Scientist: Which surface of the target, the ribonuclease P protein component from the Terrabacteria group, does this nanobody cover?

Target: MNKQYRVKRNEDIEAILKKKDSYSNKYFVVYKKENHEANNFRYAISVGKKIGNAVIRNKVKRQLRSAIDSILLPTSKMDVFVVAKKSILDISYAEMVKQLIYMFNKLNIENKGAKL

Starting nanobody: QVQLVESGGGSVQAGGSLRLSCAASGNIDDDYHFGWFRQAPGKEREGVAALIVLADFAYYADSVKGRFTVSLDNAKNTVYLQMNSLKPEDTALYYCAAVRPGIGRNPLDPEDLDYWGQGTQVTVSA

Co-folded model of the target and the binder:
């Protein structure tokens, strides 16, 4: 897991949420903010308590991290916040990656989707 | 259809506390974002606090950070605004509002909200 791509501060998450740059589907909500002060792509993930117990939430977090890491472009100066919805439990990892590529494309977030 | 009903407003001396409630009913699910807004006489309605329910994340206008706290009681579908260390400039009509997430939607921007409550008056005397 490459931690250099992580957004950790609440102030940074708040800044993403205020940008009005989001899209939602059945599986997650994705928020974005261009970040000209960053040197690289950064992201944060939220898996709320309503999704499941700690074991389930940690599994979903690891899957989402792996999915984002597989499609992100490191040189993109973009902060992205991904919030899971309960229906994410109903899909495979492969489908999660496909859905995430779709969401990144809807938000014009550059990604490796065509190479996967 | 979503309905929002505020309560808990009233008069208090500066430094006091009030807790506002926003009871939500109708076709509500976890997708909704809630916002608290206020409007003082002669001023525009401004965002005070937002709650992103799915993310368990709240954020606040700079003027109220550290003094106000938003929370949700899922069992009662009720959003609360705990208002501490109140100042005379907090005097306003306070509104609860809700929006589904989507492109270009921010729960602190009044133009983005789908549903509004009737408002509850908060008056803070010096």
């Amino acid at each position: 897991m490459n931690k250099q791509y992580r957004v950790k501060r609440n102030e940074d998450i708040e800044a993403i949420l205020k940008k009005k740059d989001s899209y939602s589907n059945k599986y997650f909500v994705v928020y974005k903010k261009e970040n000209h002060e960053a040197n690289n792509f950064r992201y944060a993930i939220s898996v709320g308590k309503k999704i499941g117990n700690a074991v389930i939430r940690n599994k979903v977090k690891r899957q989402l991290r792996s999915a984002i890491d597989s499609i992100l472009l490191p040189t993109s100066k973009m902060d992205v916040f991904v919030v899971a919805k309960k229906s994410i439990l109903d899909i495979s990892y492969a489908e999660m990656v496909k859905q995430l590529i779709y969401m990144f494309n809807k938000l014009n977030i550059e990604n490796k989707g065509a190479k996967l | 259809q979503v309905q929002l009903v505020e309560s808990g407003g009233g008069s208090v001396q500066a430094g006091g506390s009030l807790r506002l409630s926003c009871a939500a009913s109708g076709n509500i699910d976890d997708d909704y974002h809630f916002g608290w807004f206020r409007q003082a006489p002669g001023k525009e309605r401004e965002g005070v606090a937002a709650l992103i329910v799915l993310a368990d994340f709240a954020y606040y206008a700079d003027s109220v950070k550290g003094r106000f706290t938003v929370s949700l009681d899922n069992a009662k579908n009720t959003v609360y605004l705990q208002m501490n260390s109140l100042k005379p400039e907090d005097t306003a009509l306070y509104y609860c509002a809700a929006v589904r997430p989507g492109i270009g939607r921010n729960p602190l921007d009044p133009e983005d909200l789908d549903y509004w409550g009737q408002g509850t008056q908060v008056t803070v005397s010096a």

Colleague: It covers a helix bearing the target's I13 and L17 and the neighbouring strands bearing V29, F81 and V83, bordered by K20, K50 and K85. Structures and binding effects here are all computed, not measured. Numbering runs sequentially along each chain, with no antibody scheme.

Scientist: The first round makes P101R and I103Y in the binder's CDR3. What happens?

Colleague: Computed binding goes up, and both join the baseline, the best design so far. R101 gives up proline's contact with target V29. Y103 keeps a backbone hydrogen bond to target S22 and trades Y23 for S24 and V29, so its ring may take over proline's role. Elsewhere, links to target K85, Y31 and K20 are lost.

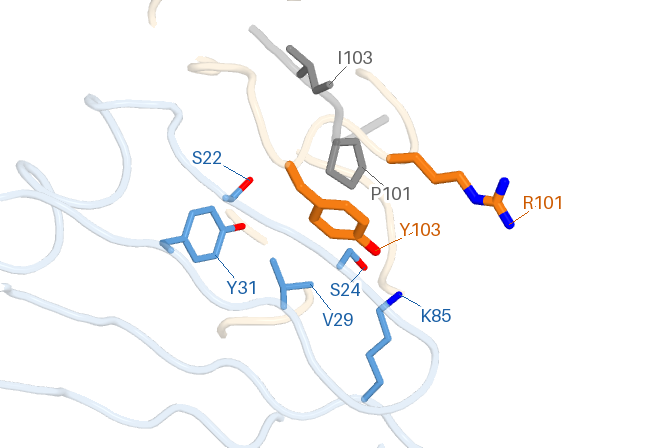
I103Y and P101R near target S22, S24 and V29, with the old binder laid onto the new pose, old side chains gray, new ones orange and target residues blue. Dashes in these pictures mark polar contacts in a single prediction; only those that persist from model to model count as bonds in the text.

Scientist: And D31E in CDR1 with D109E in CDR3?

Colleague: Computed binding goes up, so both stay. Binder E31 restores the salt bridge to target K85, plausibly through longer reach, while E109 keeps aspartate's bridge to target K20. Their separate shares are unknown.

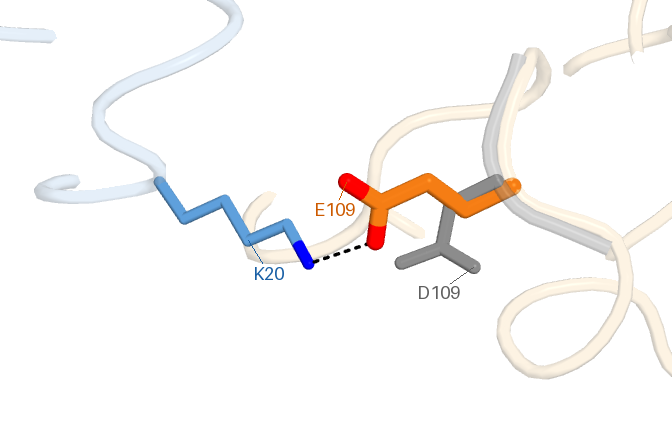
D109E beside target K20.

Scientist: What about A55Q in CDR2 with N106K in CDR3?

Colleague: Computed binding goes down sharply, with no reliable placement. Binder A55 sits against target F81 and V83, its backbone hydrogen-bonded to S46, where glutamine may not fit. Binder N106 only grazes target K18 and K20, which could repel a lysine.

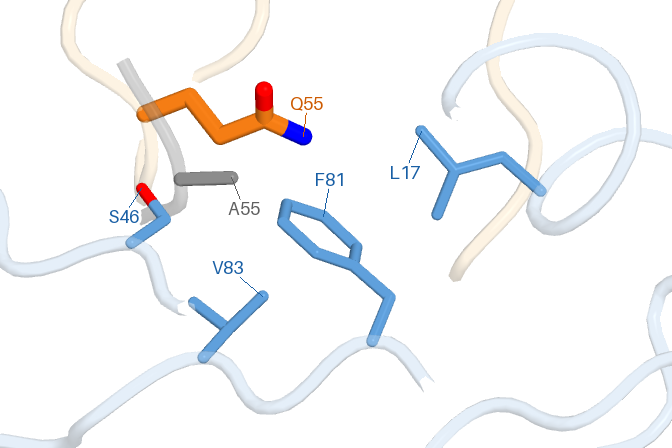
A55Q with target S46, F81 and V83.

Scientist: F57M in CDR2 with D112E in CDR3?

Colleague: Down goes computed binding, by a lot, and the pose becomes uncertain. Binder F57 lies across target N10, I13, E14 and L17, and flexible methionine may replace that flat ring poorly. The other edit alters a salt-bridge partner of target K20, so either could contribute.

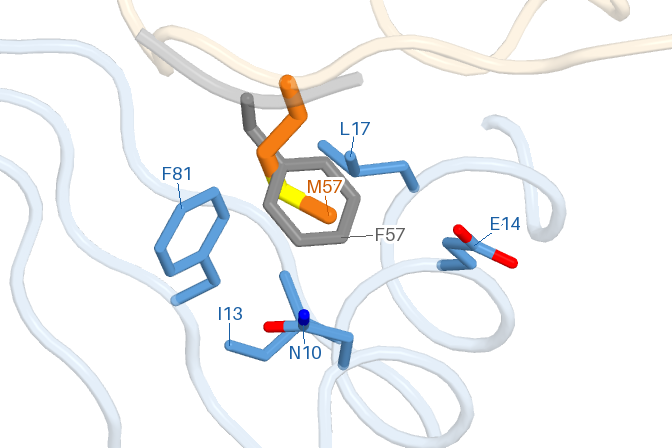
F57M with target N10, I13, E14 and L17.

Scientist: What does R100Y do in CDR3?

Colleague: It makes computed binding go up greatly and enters the baseline. Neither side chain touches the target consistently, so contacts don't explain it. Shedding positive charge near a lysine-rich target, or steadying the loop, might help.

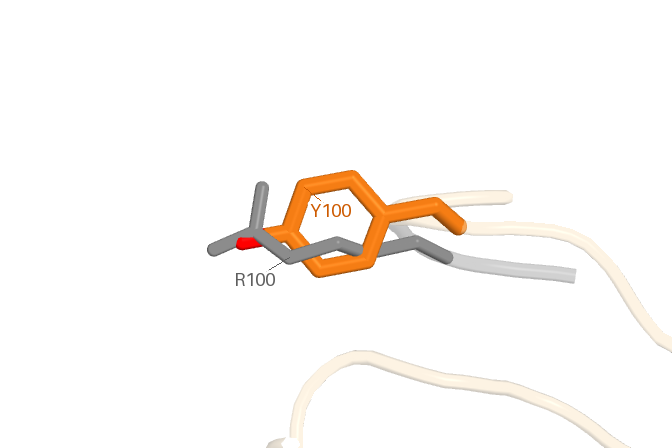
R100Y, with no target residue close enough to draw.

Scientist: A55L with F57D, both in CDR2?

Colleague: Computed binding goes far down, leaving no trustworthy pose. Leucine may crowd target F81 and V83, while aspartate would replace the ring over target I13 and L17 with a negative charge near E14.

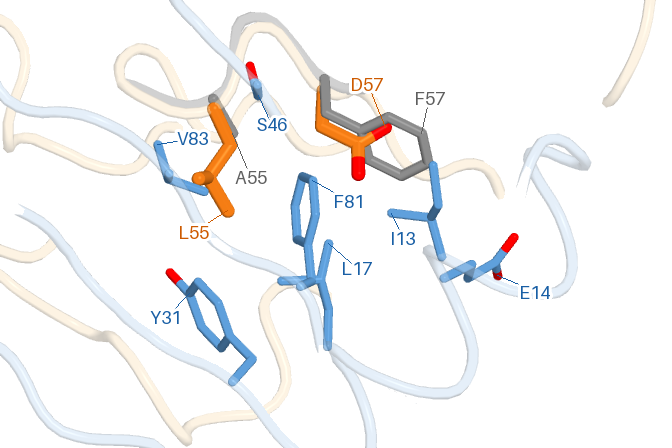
A55L and F57D, laid onto the earlier pose, near target I13, L17, F81 and V83.

Scientist: How about R105E in CDR3?

Colleague: Computed binding goes down steeply. Both side chains merely brush target K20, so contacts offer no explanation. Evidently, adding negative charge near a lysine doesn't guarantee a predicted gain.

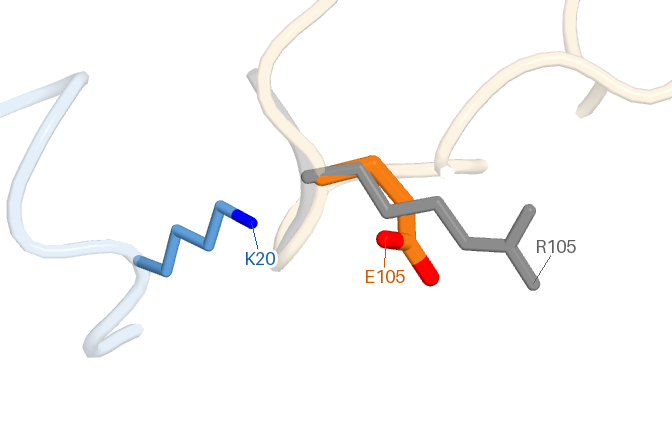
R105E near target K20.

Scientist: Y32W in CDR1 with A58S in CDR2?

Colleague: With these, computed binding goes up, and both are kept. Neither position holds a lasting target contact before or after, and the binder's framework N74 stops resting against target K50. Any benefit is presumably indirect, perhaps through loop shape.

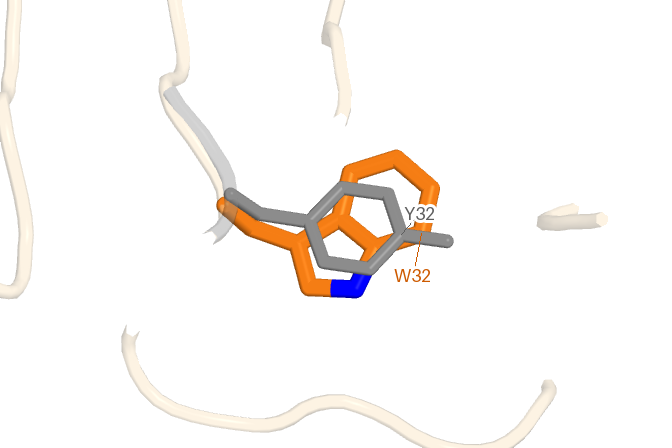
Y32W, with no target residue close enough to draw.

Scientist: D30E in CDR1 with G104P in CDR3?

Colleague: Computed binding goes down. Binder D30 rests against target K50, whereas E30 only skims K50 and K86. Proline meets target K20 but loses glycine's backbone hydrogen bond to target S22, perhaps because it constrains the loop and lacks an amide hydrogen. Binder N106 gains target K20, while binder I52 leaves target L17.

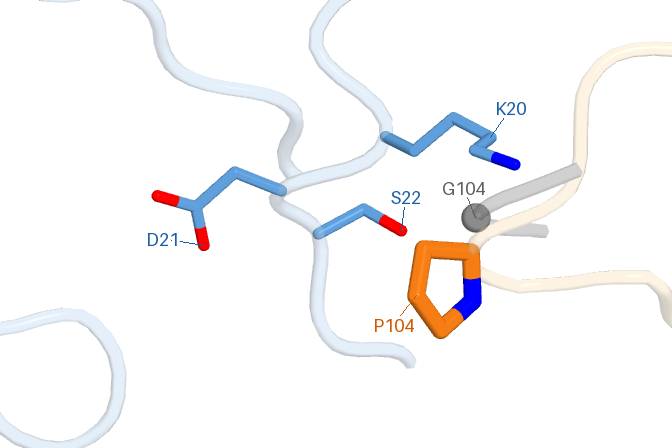
G104P with target K20, D21 and S22.

Scientist: What if Y103I restores the original CDR3 residue?

Colleague: Computed binding goes down a long way. Isoleucine still touches target S24 and V29 and adds S22, though binder I52 loses target L17. This edit stands alone, so tyrosine matters here, probably because its broad ring suits the strand surface better than a branched chain.

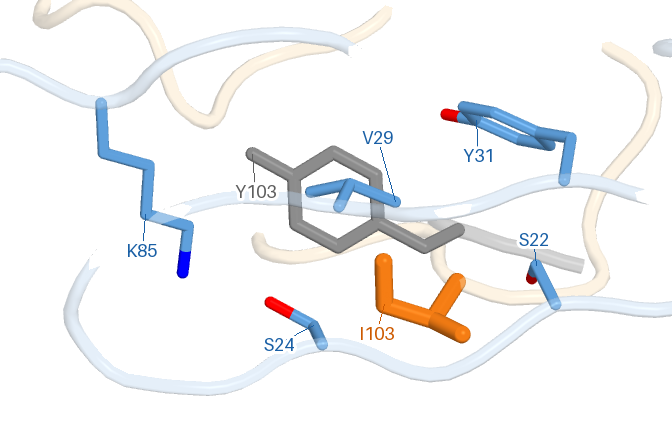
Y103I with target S22, S24 and V29.

Scientist: F57V in CDR2 with E109Y in CDR3?

Colleague: Computed binding goes down heavily, and no dependable pose emerges. Valine is hydrophobic but probably too short to span the target helix as phenylalanine does. Tyrosine also removes the charge that pairs binder E109 with target K20.

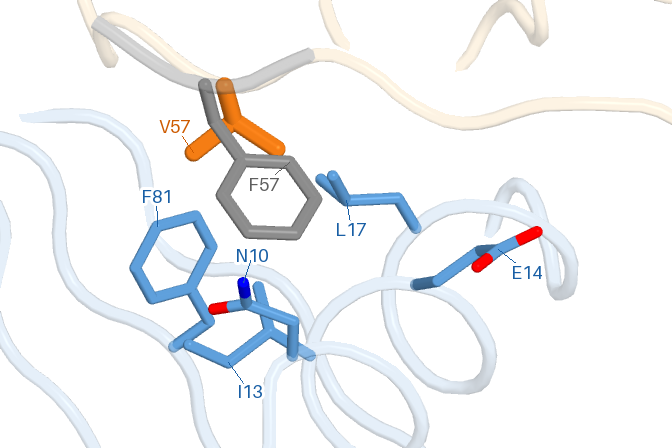
F57V with target N10, I13, E14 and L17.

Scientist: Y59L in CDR2 with G104A in CDR3?

Colleague: For this pair, computed binding goes down. Binder Y59 covers target E14, L17 and K18, but leucine reaches only E14. Alanine preserves the backbone hydrogen bond to target S22, and binder N106 gains target K20. Lost helix coverage is a plausible cause, though position 104 may also prefer glycine's flexibility.

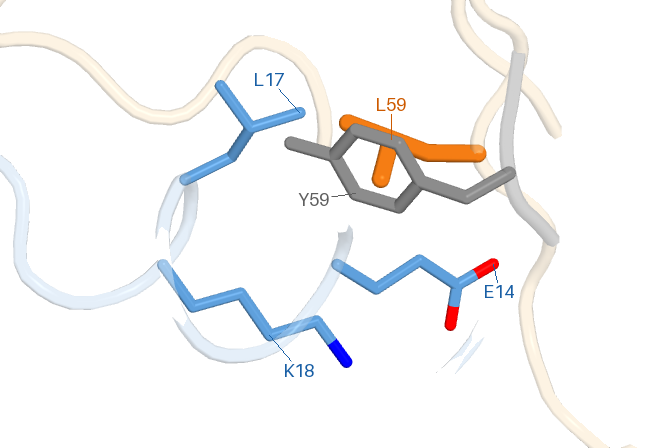
Y59L with target E14, L17 and K18.

Scientist: L54D with F57H, both in CDR2?

Colleague: Computed binding goes down severely, and the placement is unreliable. Binder L54 leans on target V83 and K85. Aspartate might attract that lysine but would suit the valine poorly. Histidine keeps a ring at 57, though a smaller, more polar one for target I13 and L17.

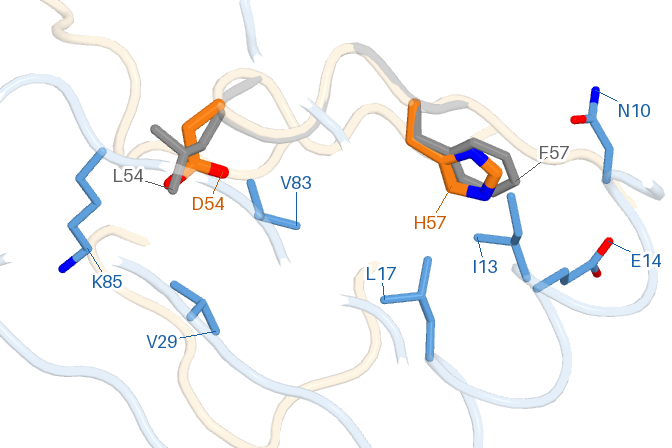
L54D and F57H, laid onto the earlier pose, near target I13, L17, V83 and K85.

Scientist: E31D in CDR1 with L54F in CDR2?

Colleague: They make computed binding go down substantially. Binder D31 loses the salt bridge to target K85, and F54 keeps target V83 but exchanges K85 for V29. Both withdraw from that lysine, which may explain the drop.

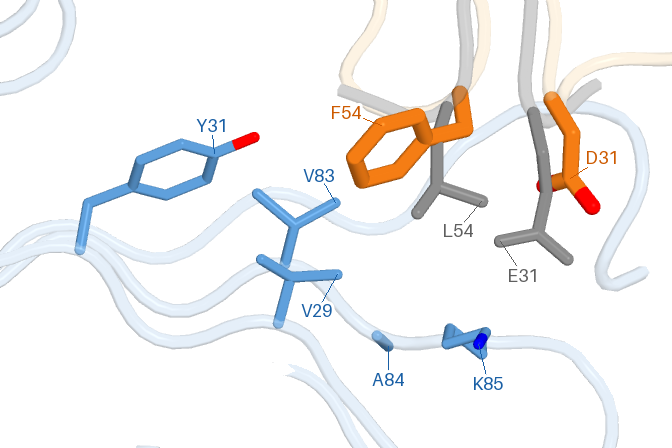
L54F and E31D with target V29, V83 and K85.

Scientist: Y103I with L108F, both in CDR3?

Colleague: Computed binding goes far down. Isoleucine retains target S24 and V29, while F108 loses leucine's faint touch on target K18. Binder I52 again leaves target L17, and binder N106 gains target K20. Y103I alone is already costly, so L108F evidently fails to rescue it.

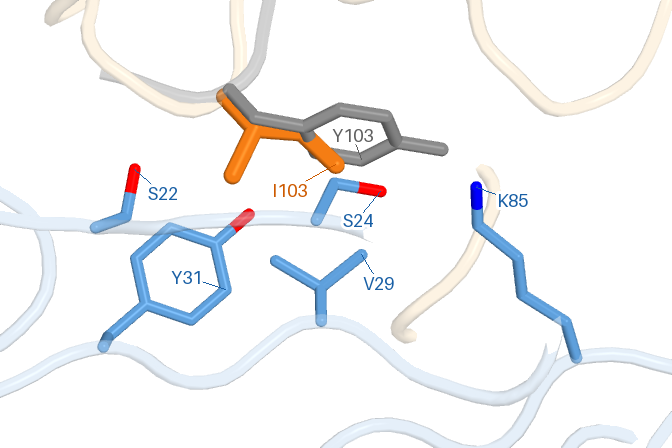
Y103I with target S22, S24 and V29.

Scientist: Y59W in CDR2 with Y103R in CDR3?

Colleague: By a wide margin, computed binding goes down, with no credible pose. Tryptophan may be too bulky against target E14, L17 and K18. Arginine would swap the ring over target S24 and V29 for a flexible, charged chain.

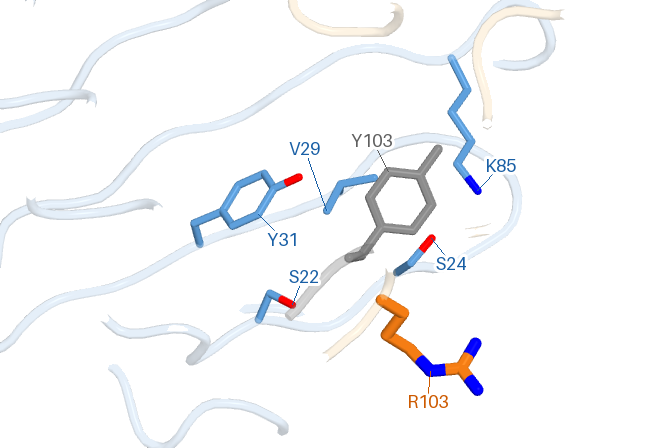
Y103R, laid onto the earlier pose, near target S22, S24 and V29.

Scientist: D29E in CDR1 with F57N in CDR2?

Colleague: Computed binding goes down drastically, and the pose is unresolved. Binder D29 hardly reaches target K50, so the likelier cause is small, polar asparagine replacing the ring over target I13 and L17.

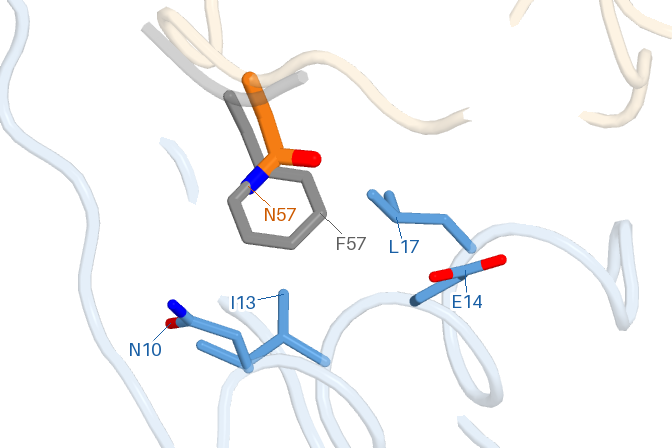
F57N with target N10, I13, E14 and L17.

Scientist: Which design is best overall?

Colleague: The baseline carrying D31E, Y32W, A58S, R100Y, P101R, I103Y and D109E. Its computed binding is far above the start's, with a confidently predicted interface.

Final nanobody: QVQLVESGGGSVQAGGSLRLSCAASGNIDDEWHFGWFRQAPGKEREGVAALIVLADFSYYADSVKGRFTVSLDNAKNTVYLQMNSLKPEDTALYYCAAVYRGYGRNPLEPEDLDYWGQGTQVTVSA

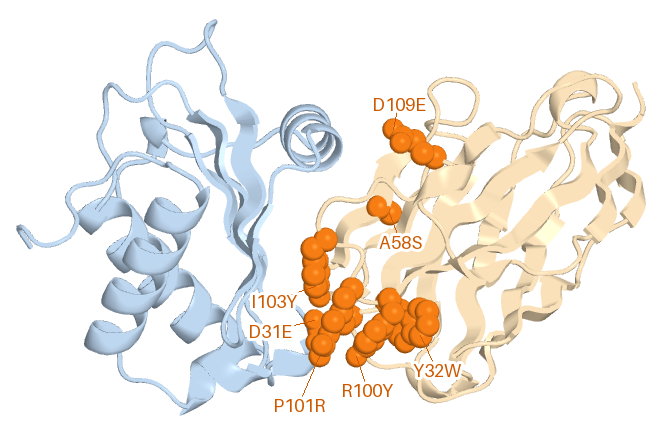
The final complex, target pale blue and binder pale orange, with side chains that differ from the start as orange spheres.

Scientist: So what does this target want from a binder?

Colleague: The predictions favor aromatic cover, with binder F57 and Y59 over the target helix and Y103 over target S24 and V29. They favor small A55 against target F81 and V83, leucine at 54, and glycine at 104 beside target S22. At the rim, binder E31 pairs with target K85, and binder E109 and D112 with target K20. Binder Y100 and R105 are favored for reasons the contacts don't reveal.

Avoid isoleucine at 103 and glutamate at 105, each costly alone. Be wary of enlarging binder A55 or replacing F57: every such variant loses a reliable pose, although each also carries another edit.